# Mutating a nanobody against a RapZ C-terminal domain-containing protein

Target, a RapZ C-terminal domain-containing protein from Hypoxylaceae: MSSHKKLYIISHDRHTELSPPPDLLYDLRCVPNPPKATRETHTGESHQIRDGLMHDPKFRELLEEAKAEIHGAMQAAEEMEEEDETAVRVGCLCGSGHHRSVAFSEHLAQMEWPEDWEVELQHRDLAPEVKREKKRERERR

Starting binder, a 115-residue nanobody (VHH): QVQLQESGGGLVQPGGSLRLSCAASGSVDDIEDMGWYRQPPGKQREWVATIDDDGNISYADSVKGRFAISRDNAKNTVYLQMNDLKPEDTAVYYCNAGVGEVESWGQGTQVTVSS

In silico complex, binder last:
């Protein structure tokens, strides 16, 4: 019923492309991987991975570039005369789609976007949230 | 630089099995993941399976339950056990390794499934 403006943010691995193709694609492989010991027990959803990556200047630079480019895409989409839903689709990839791309996507989704835009976040290559939460609880014990 | 050498391809009847091997040499400590792609005759190269340095394993839907990827860290070698082979599995199989922003490829090994 209501016409919505949607920002889709999808993290994924390097092996399988998104369908439909995204409007913007960010390849996080240029950012160093978090330490192996941390990656083995955490995903990019964790504050440990996310906060660690925020110390990397390239990661921060990419976030600022993405913020500006997404705002530009939003403006372009709003200027189009369309009868259907207005959308911007953003892909974020790394090798496995578990850490760098997930962390990047989480940060993007937390940014302040115009309130008339609905933000949808998906981590395509992570296990369902319920399973990931139970696994993290067991590993902490 | 990382070099990859595949082996184990061949001709097999439908329902048969093959085991592919891929040995890595060079800057092997820089490898983040290893896996397999394949190129069927007249088609685009497609992803098959990957194992990363965290031990996470993933498969393309078309091979789940029939193929198994594994790694021998001491030998820097990755294996693809292919069971219940079908004519549509006929392809050149390529080993692939992710090294930061770049990828390394093997030369390919032919797998032919024919009665």
């Amino acid at each position: 019923m209501s016409s919505h403006k949607k920002l889709y943010i999808i993290s994924h691995d390097r092996h399988t492309e998104l369908s439909p193709p995204p409007d913007l694609l960010y390849d996080l492989r240029c950012v160093p991987n978090p330490p192996k010991a941390t990656r083995e027990t955490h995903t990019g959803e964790s504050h440990q991975i996310r906060d660690g990556l925020m110390h990397d200047p390239k990661f921060r630079e990419l976030l600022e570039e993405a913020k500006a480019e997404i705002h530009g895409a939003m403006q372009a989409a709003e200027e189009m005369e369309e009868e259907d839903e207005t959308a911007v689709r953003v892909g974020c990839l790394c090798g496995s789609g578990h850490h760098r791309s997930v962390a990047f996507s989480e940060h993007l989704a937390q940014m302040e976007w115009p309130e008339d835009w609905e933000v949808e976040l998906q981590h395509r290559d992570l296990a369902p949230e319920v399973k990931r939460e139970k696994k993290r609880e067991r590993e902490r014990r | 630089q990382v070099q990859l050498q595949e082996s184990g391809g061949g001709l097999v009847q439908p329902g048969g099995s093959l085991r592919l091997s891929c040995a890595a040499s060079g800057s092997v400590d820089d490898i983040e993941d290893m896996g397999w792609y394949r190129q069927p005759p007249g088609k685009q190269r497609e992803w098959v399976a990957t194992i990363d340095d965290d031990g996470n394993i993933s498969y393309a839907d078309s091979v789940k339950g029939r193929f198994a990827i594994s790694r021998d860290n001491a030998k820097n070698t990755v294996y693809l056990q292919m069971n219940d082979l079908k004519p549509e599995d006929t392809a050149v199989y390529y080993c692939n390794a992710g090294v930061g922003e770049v990828e390394s490829w093997g030369q390919g090994t032919q797998v032919t499934v024919s009665s």

Residues are numbered sequentially along each chain, not by an antibody scheme. All structures and binding effects described here were computed, not measured.

The site combined target loop residues, including Arg14, His15 and His98, with helical ones, including Arg29, Cys30, Arg39 and Arg100. The starting binder formed salt bridges from Glu32 to target Arg100, Asp33 and Glu103 to target Arg14, Glu103 to target Arg29, and Asp53 and Asp54 to target Arg39. Its framework residues Tyr37 and Trp47, together with Thr50 of CDR2, surrounded target His15.

Each step mutated the parent sequence, meaning the best design up to that point, and was judged against it.

## Step 1: G100P

Of the parent sequence and the G100P variant, the parent was the better predicted binder. Proline, like the CDR3 glycine it replaced, only grazed target Arg29, although binder Glu101 gained a backbone hydrogen bond to that arginine. The contacts did not explain the loss, but the loop may need glycine's conformational freedom.

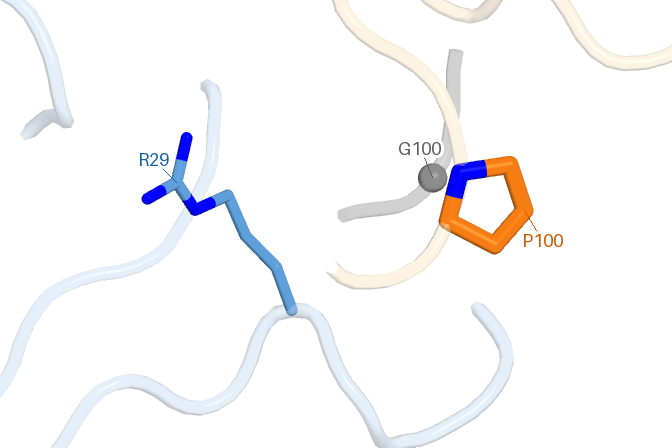
G100P near target Arg29, with the old side chain gray, the new one orange and target residues blue. Dashes in these pictures mark polar contacts in a single prediction; some don't hold up in repeat predictions, and the text doesn't count them.

## Step 2: G98N

For G98N, predicted binding got worse. Gly98 in CDR3 had scarcely reached target Arg14. Asparagine packed against it, but binder Glu103 stopped doing so, suggesting that the new contact displaced a more useful one.

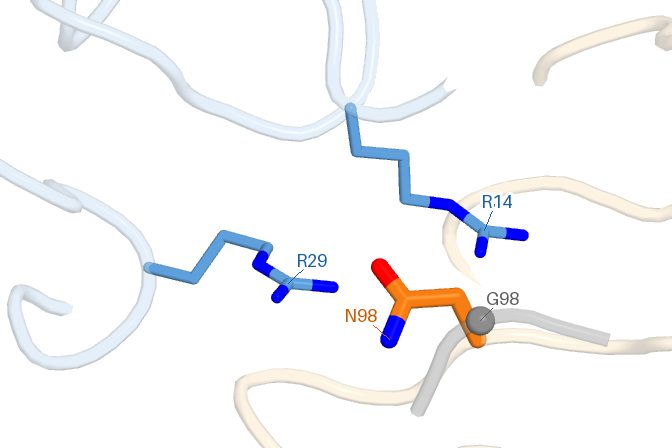
G98N with target Arg14 and Arg29.

## Step 3: D54S and N56T

The D54S/N56T variant was predicted to bind about as well as the parent sequence, which was retained. In CDR2, Ser54 gave up aspartate's packing and salt bridge with target Arg39, merely brushing Lys36, Arg39 and Glu40. Thr56 lost asparagine's hydrogen bond and packing with target His98. Either these contacts mattered little or the two mutations offset each other.

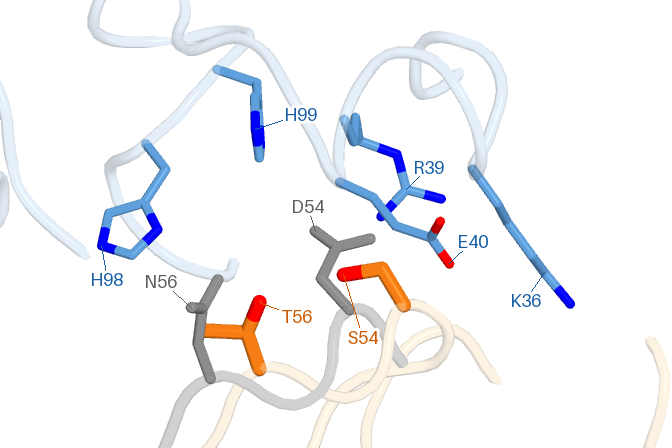
D54S and N56T with target Lys36, Arg39, Glu40, His98 and His99.

## Step 4: D54W

With D54W in place, predicted binding fell sharply. Tryptophan traded the salt bridge to target Arg39 for a hydrogen bond to its backbone, and packed against target Thr43, His98 and Lys134. Since serine had been tolerated in step 3, bulk was a likelier cause than lost charge alone.

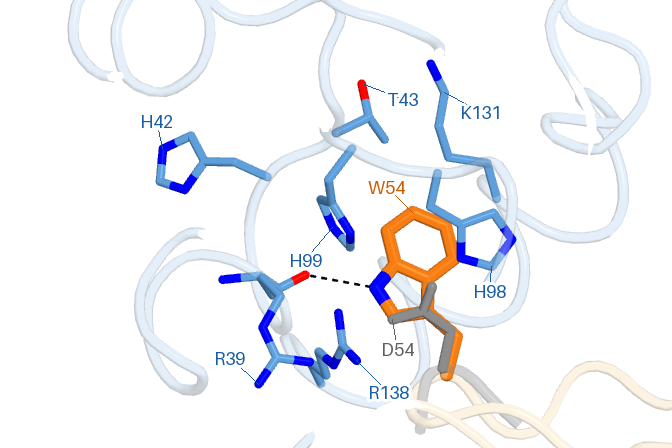
D54W with target residues including Arg39, Thr43 and His98, the old binder laid onto the new pose.

## Step 5: D54H

Between the parent sequence and D54H, the prediction strongly favored the parent. Aspartate had paired with target Arg39, whereas the histidine variant could not be placed reliably on the target. A second ring had fared badly here, again suggesting limited room.

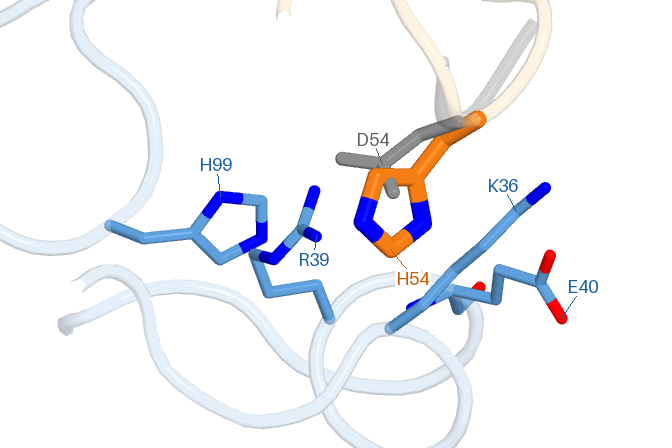
D54H near target Lys36, Arg39, Glu40 and His99, the variant laid onto the earlier design's pose.

## Step 6: A97V and G100S

When A97V and G100S were combined, modelled binding got much worse. In CDR3, Val97 remained as marginal to target Arg14 as alanine had been. Ser100 added a hydrogen bond to the backbone of target Arg29, but binder Glu103 lost its salt bridge to that residue. The exchange may have been costly, though neither mutation could be blamed individually.

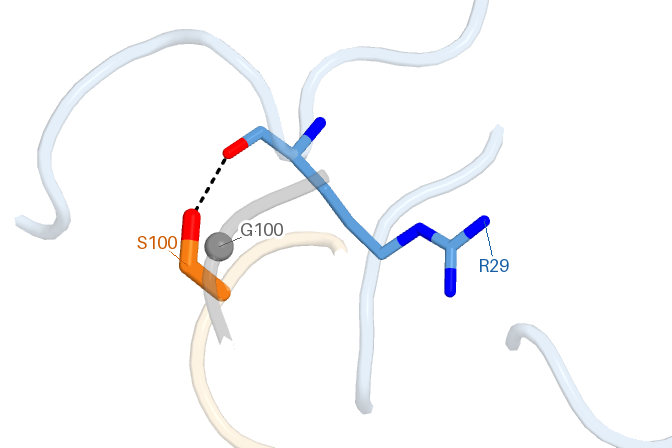
G100S beside target Arg29.

## Step 7: D33P

The verdict on D33P was a severely impaired binder in the prediction. Asp33 in CDR1 had formed a salt bridge with target Arg14, and with proline no dependable pose emerged. Proline removes the charge and constrains the backbone, and either could have been responsible.

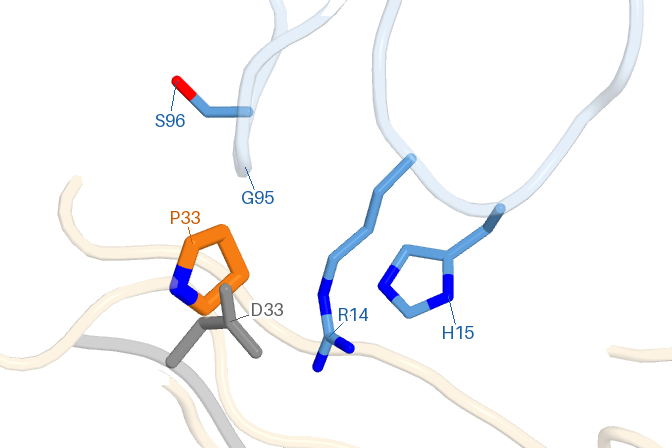
D33P with target Arg14, His15, Gly95 and Ser96.

## Step 8: E103Q

With E103Q, expected binding dropped steeply. Glu103 in CDR3 had packed against target Arg14 and formed salt bridges with both Arg14 and Arg29; the variant's placement was uncertain. Glutamine has nearly the same shape as glutamate but is neutral, so the result pointed to a need for negative charge.

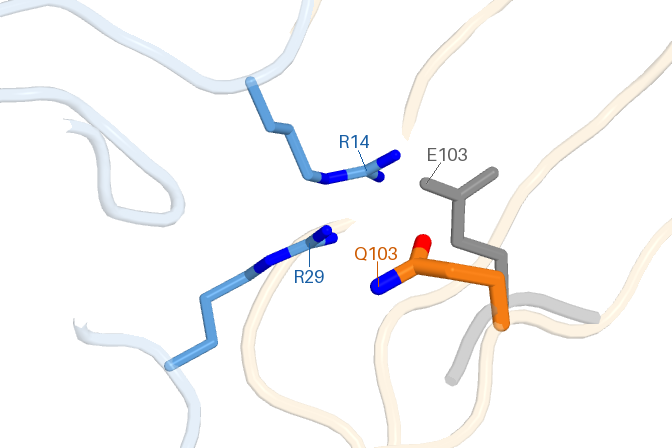
E103Q near target Arg14 and Arg29, the variant laid onto the earlier design's pose.

## Step 9: I57T and E101L

Of the parent sequence and the I57T/E101L variant, the parent was expected to bind better. Binder position 57 in CDR2 made no lasting target contact with either side chain. Leu101 in CDR3 packed against target Arg29 and Cys30, just as glutamate had. The contacts therefore explained neither the decline nor which mutation caused it.

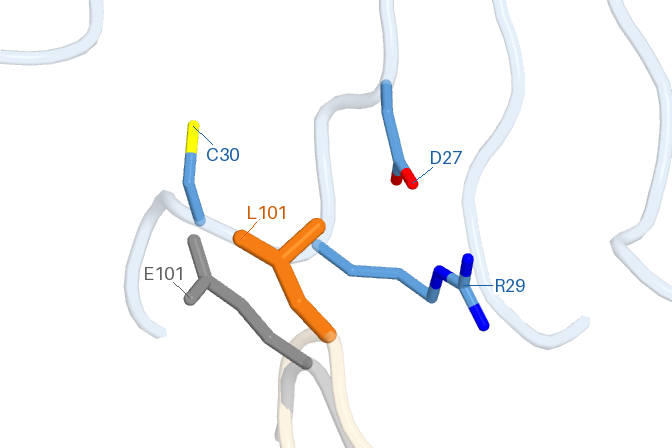
E101L with target Asp27, Arg29 and Cys30.

## Step 10: E103W

As for E103W, predicted binding became far weaker, and the complex could not be modelled with confidence. Tryptophan can stack against arginine, but it cannot reproduce the salt bridges from binder Glu103 to target Arg14 and Arg29. This agreed with the glutamine result.

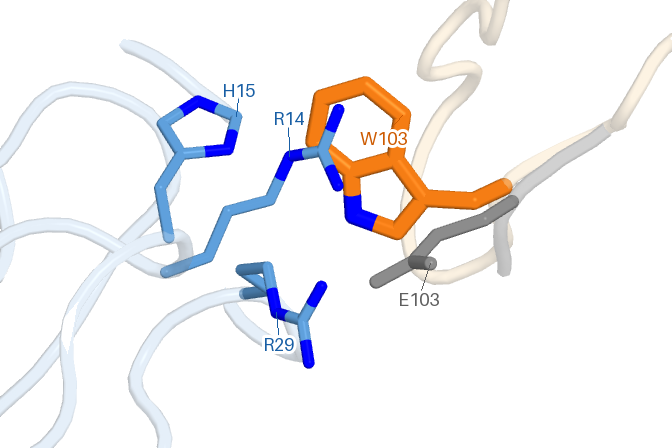
E103W near target Arg14, His15 and Arg29, the variant laid onto the earlier design's pose.

## Step 11: G98S

The G98S variant was predicted to be an impaired binder. Like asparagine in step 2, serine turned glycine's glancing contact with target Arg14 into packing, while binder Glu103 lost its own packing there. Even a small side chain appeared to compete for that space.

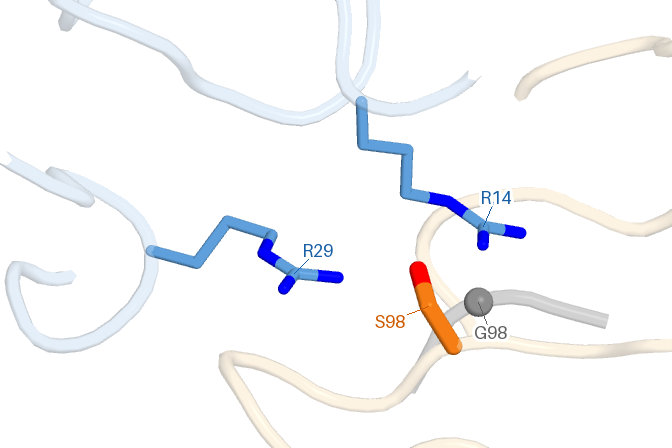
G98S with target Arg14 and Arg29.

## Step 12: G100Y

With G100Y in place, computed binding fell a long way. Despite its size, tyrosine made no more contact with target Arg29 than glycine had, leaving the loss unexplained by contacts. Every variant replacing binder Gly100 had fared worse, consistent with a backbone shape that favors glycine.

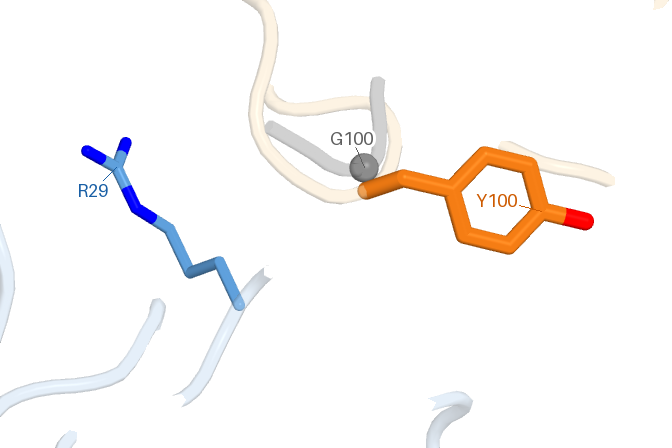
G100Y beside target Arg29.

## Step 13: T50L

Compared with the T50L variant, the parent sequence was by far the better predicted binder. Thr50 in CDR2 had both packed against target His15 and hydrogen-bonded to it; leucine yielded no trustworthy pose. Being larger and lacking a hydroxyl, it probably suited this polar contact in neither size nor chemistry.

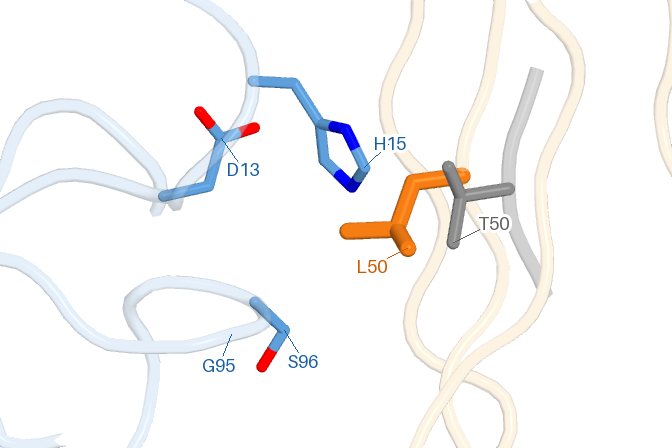
T50L with target Asp13, His15, Gly95 and Ser96.

## Step 14: N56S

In the case of N56S, predicted binding got better, and the variant became the parent sequence. Asn56 had hydrogen-bonded to and packed against target His98, which serine only skimmed. The contacts did not account for the gain, but asparagine's hydrogen bond was evidently dispensable in the model.

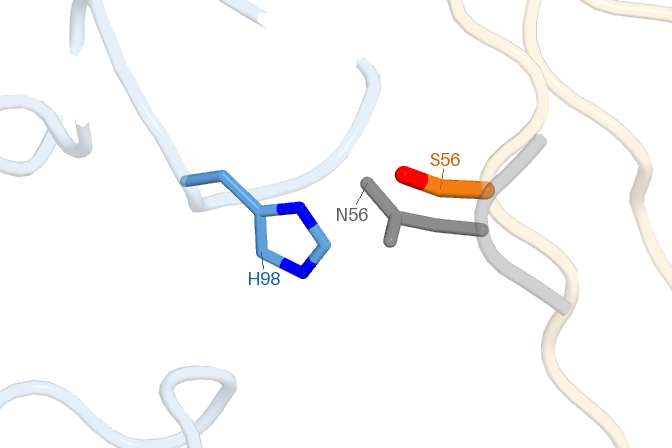
N56S beside target His98.

## Step 15: S56Y and E101A

The S56Y/E101A variant was judged an improved binder by the computation, and both mutations were carried forward. Where serine had hardly reached target His98, Tyr56 packed against both His98 and Val130. Ala101 kept glutamate's packing with target Arg29 but lost that with Cys30. An aromatic ring plausibly suits a histidine and valine surface, and Glu101 had no salt bridge to lose, but the credit could not be divided between the mutations.

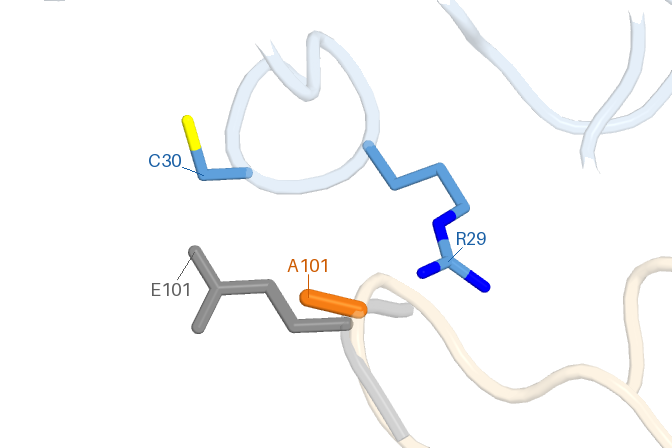
E101A with target Arg29 and Cys30.

## Step 16: A101I

With A101I added to the new parent sequence, predicted binding fell. Isoleucine kept alanine's packing against target Arg29 and restored contact with Cys30. Glutamate and leucine had also reached Cys30, so that contact showed no sign of being useful, and a small residue may fit this CDR3 position more easily.

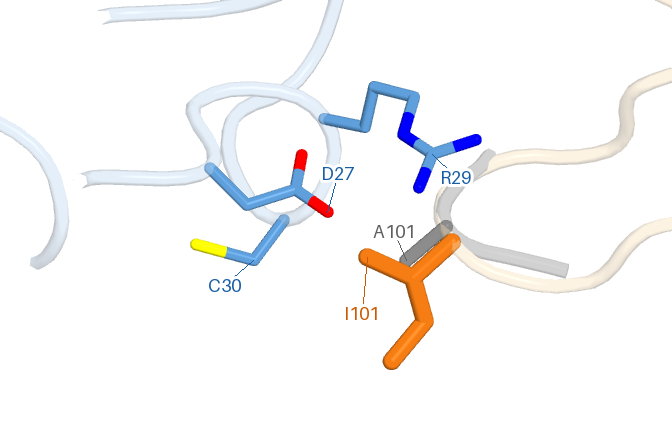
A101I with target Asp27, Arg29 and Cys30.

## Step 17: N96D

Of the parent sequence and N96D, neither was clearly the better predicted binder, so Asn96 stayed. Aspartate converted this CDR3 residue's hydrogen bond with target Arg14 into a salt bridge. That arginine already paired with binder Asp33 and Glu103, so another acid may have had little to add.

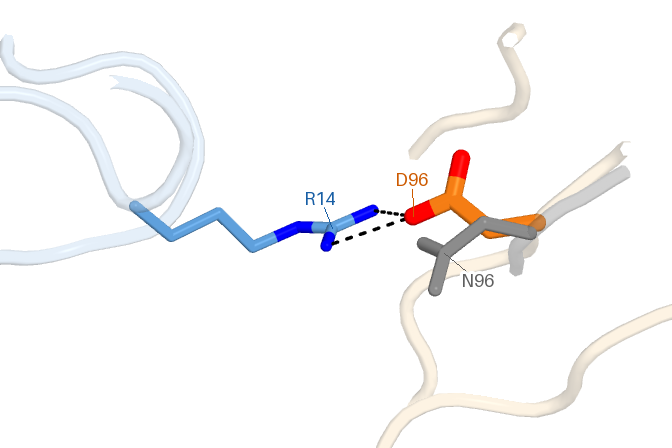
N96D beside target Arg14.

## Step 18: Y56H and E103L

For Y56H together with E103L, modelled binding got much worse. Binder His56 still packed against target His98 but lost tyrosine's contact with Val130. Leu103 kept the packing against target Arg14 but lost both of glutamate's salt bridges. Steps 8 and 10 made the missing charge a likely cause, although Y56H may have contributed.

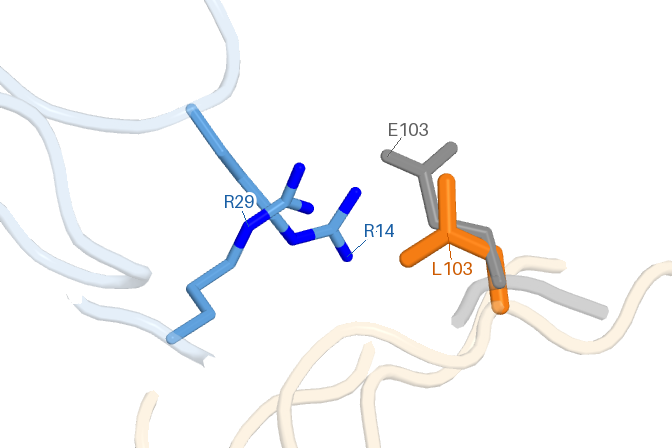
E103L with target Arg14 and Arg29.

## The resulting design

The best design came from step 15 and differed from the start by N56Y and E101A. It was predicted to bind far better than the starting nanobody, with a confidently modelled interface.

Final sequence: QVQLQESGGGLVQPGGSLRLSCAASGSVDDIEDMGWYRQPPGKQREWVATIDDDGYISYADSVKGRFAISRDNAKNTVYLQMNDLKPEDTAVYYCNAGVGAVESWGQGTQVTVSS

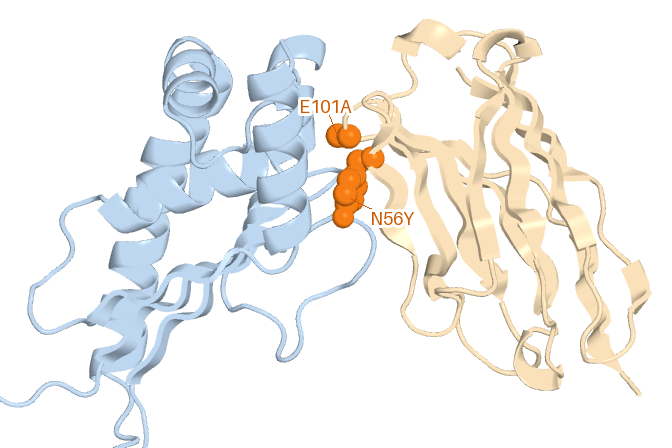
The final complex, with the target pale blue, the binder pale orange and the side chains that differ from the start as orange spheres.

## What this target wants from a binder

The predictions favored acidic side chains facing the target's arginines, most clearly binder Glu103 between Arg14 and Arg29, and probably Asp33 at Arg14. Binder Glu32 and Asp53 kept their salt bridges to target Arg100 and Arg39 but were never varied. At binder position 96, asparagine and aspartate served about equally.

At target His15, the predictions favored the small, polar binder Thr50 over leucine, alongside the untested Tyr37 and Trp47. The best combination also placed binder Tyr56 against target His98 and Val130, and a small Ala101 against target Arg29.

The predictions argued against neutral residues at binder position 103, proline at 33, bulky rings at 54, large aliphatic side chains at 101, and replacing the CDR3 glycines at 98 and 100. A new contact often came with weaker predicted binding, especially when it displaced one made by Glu103.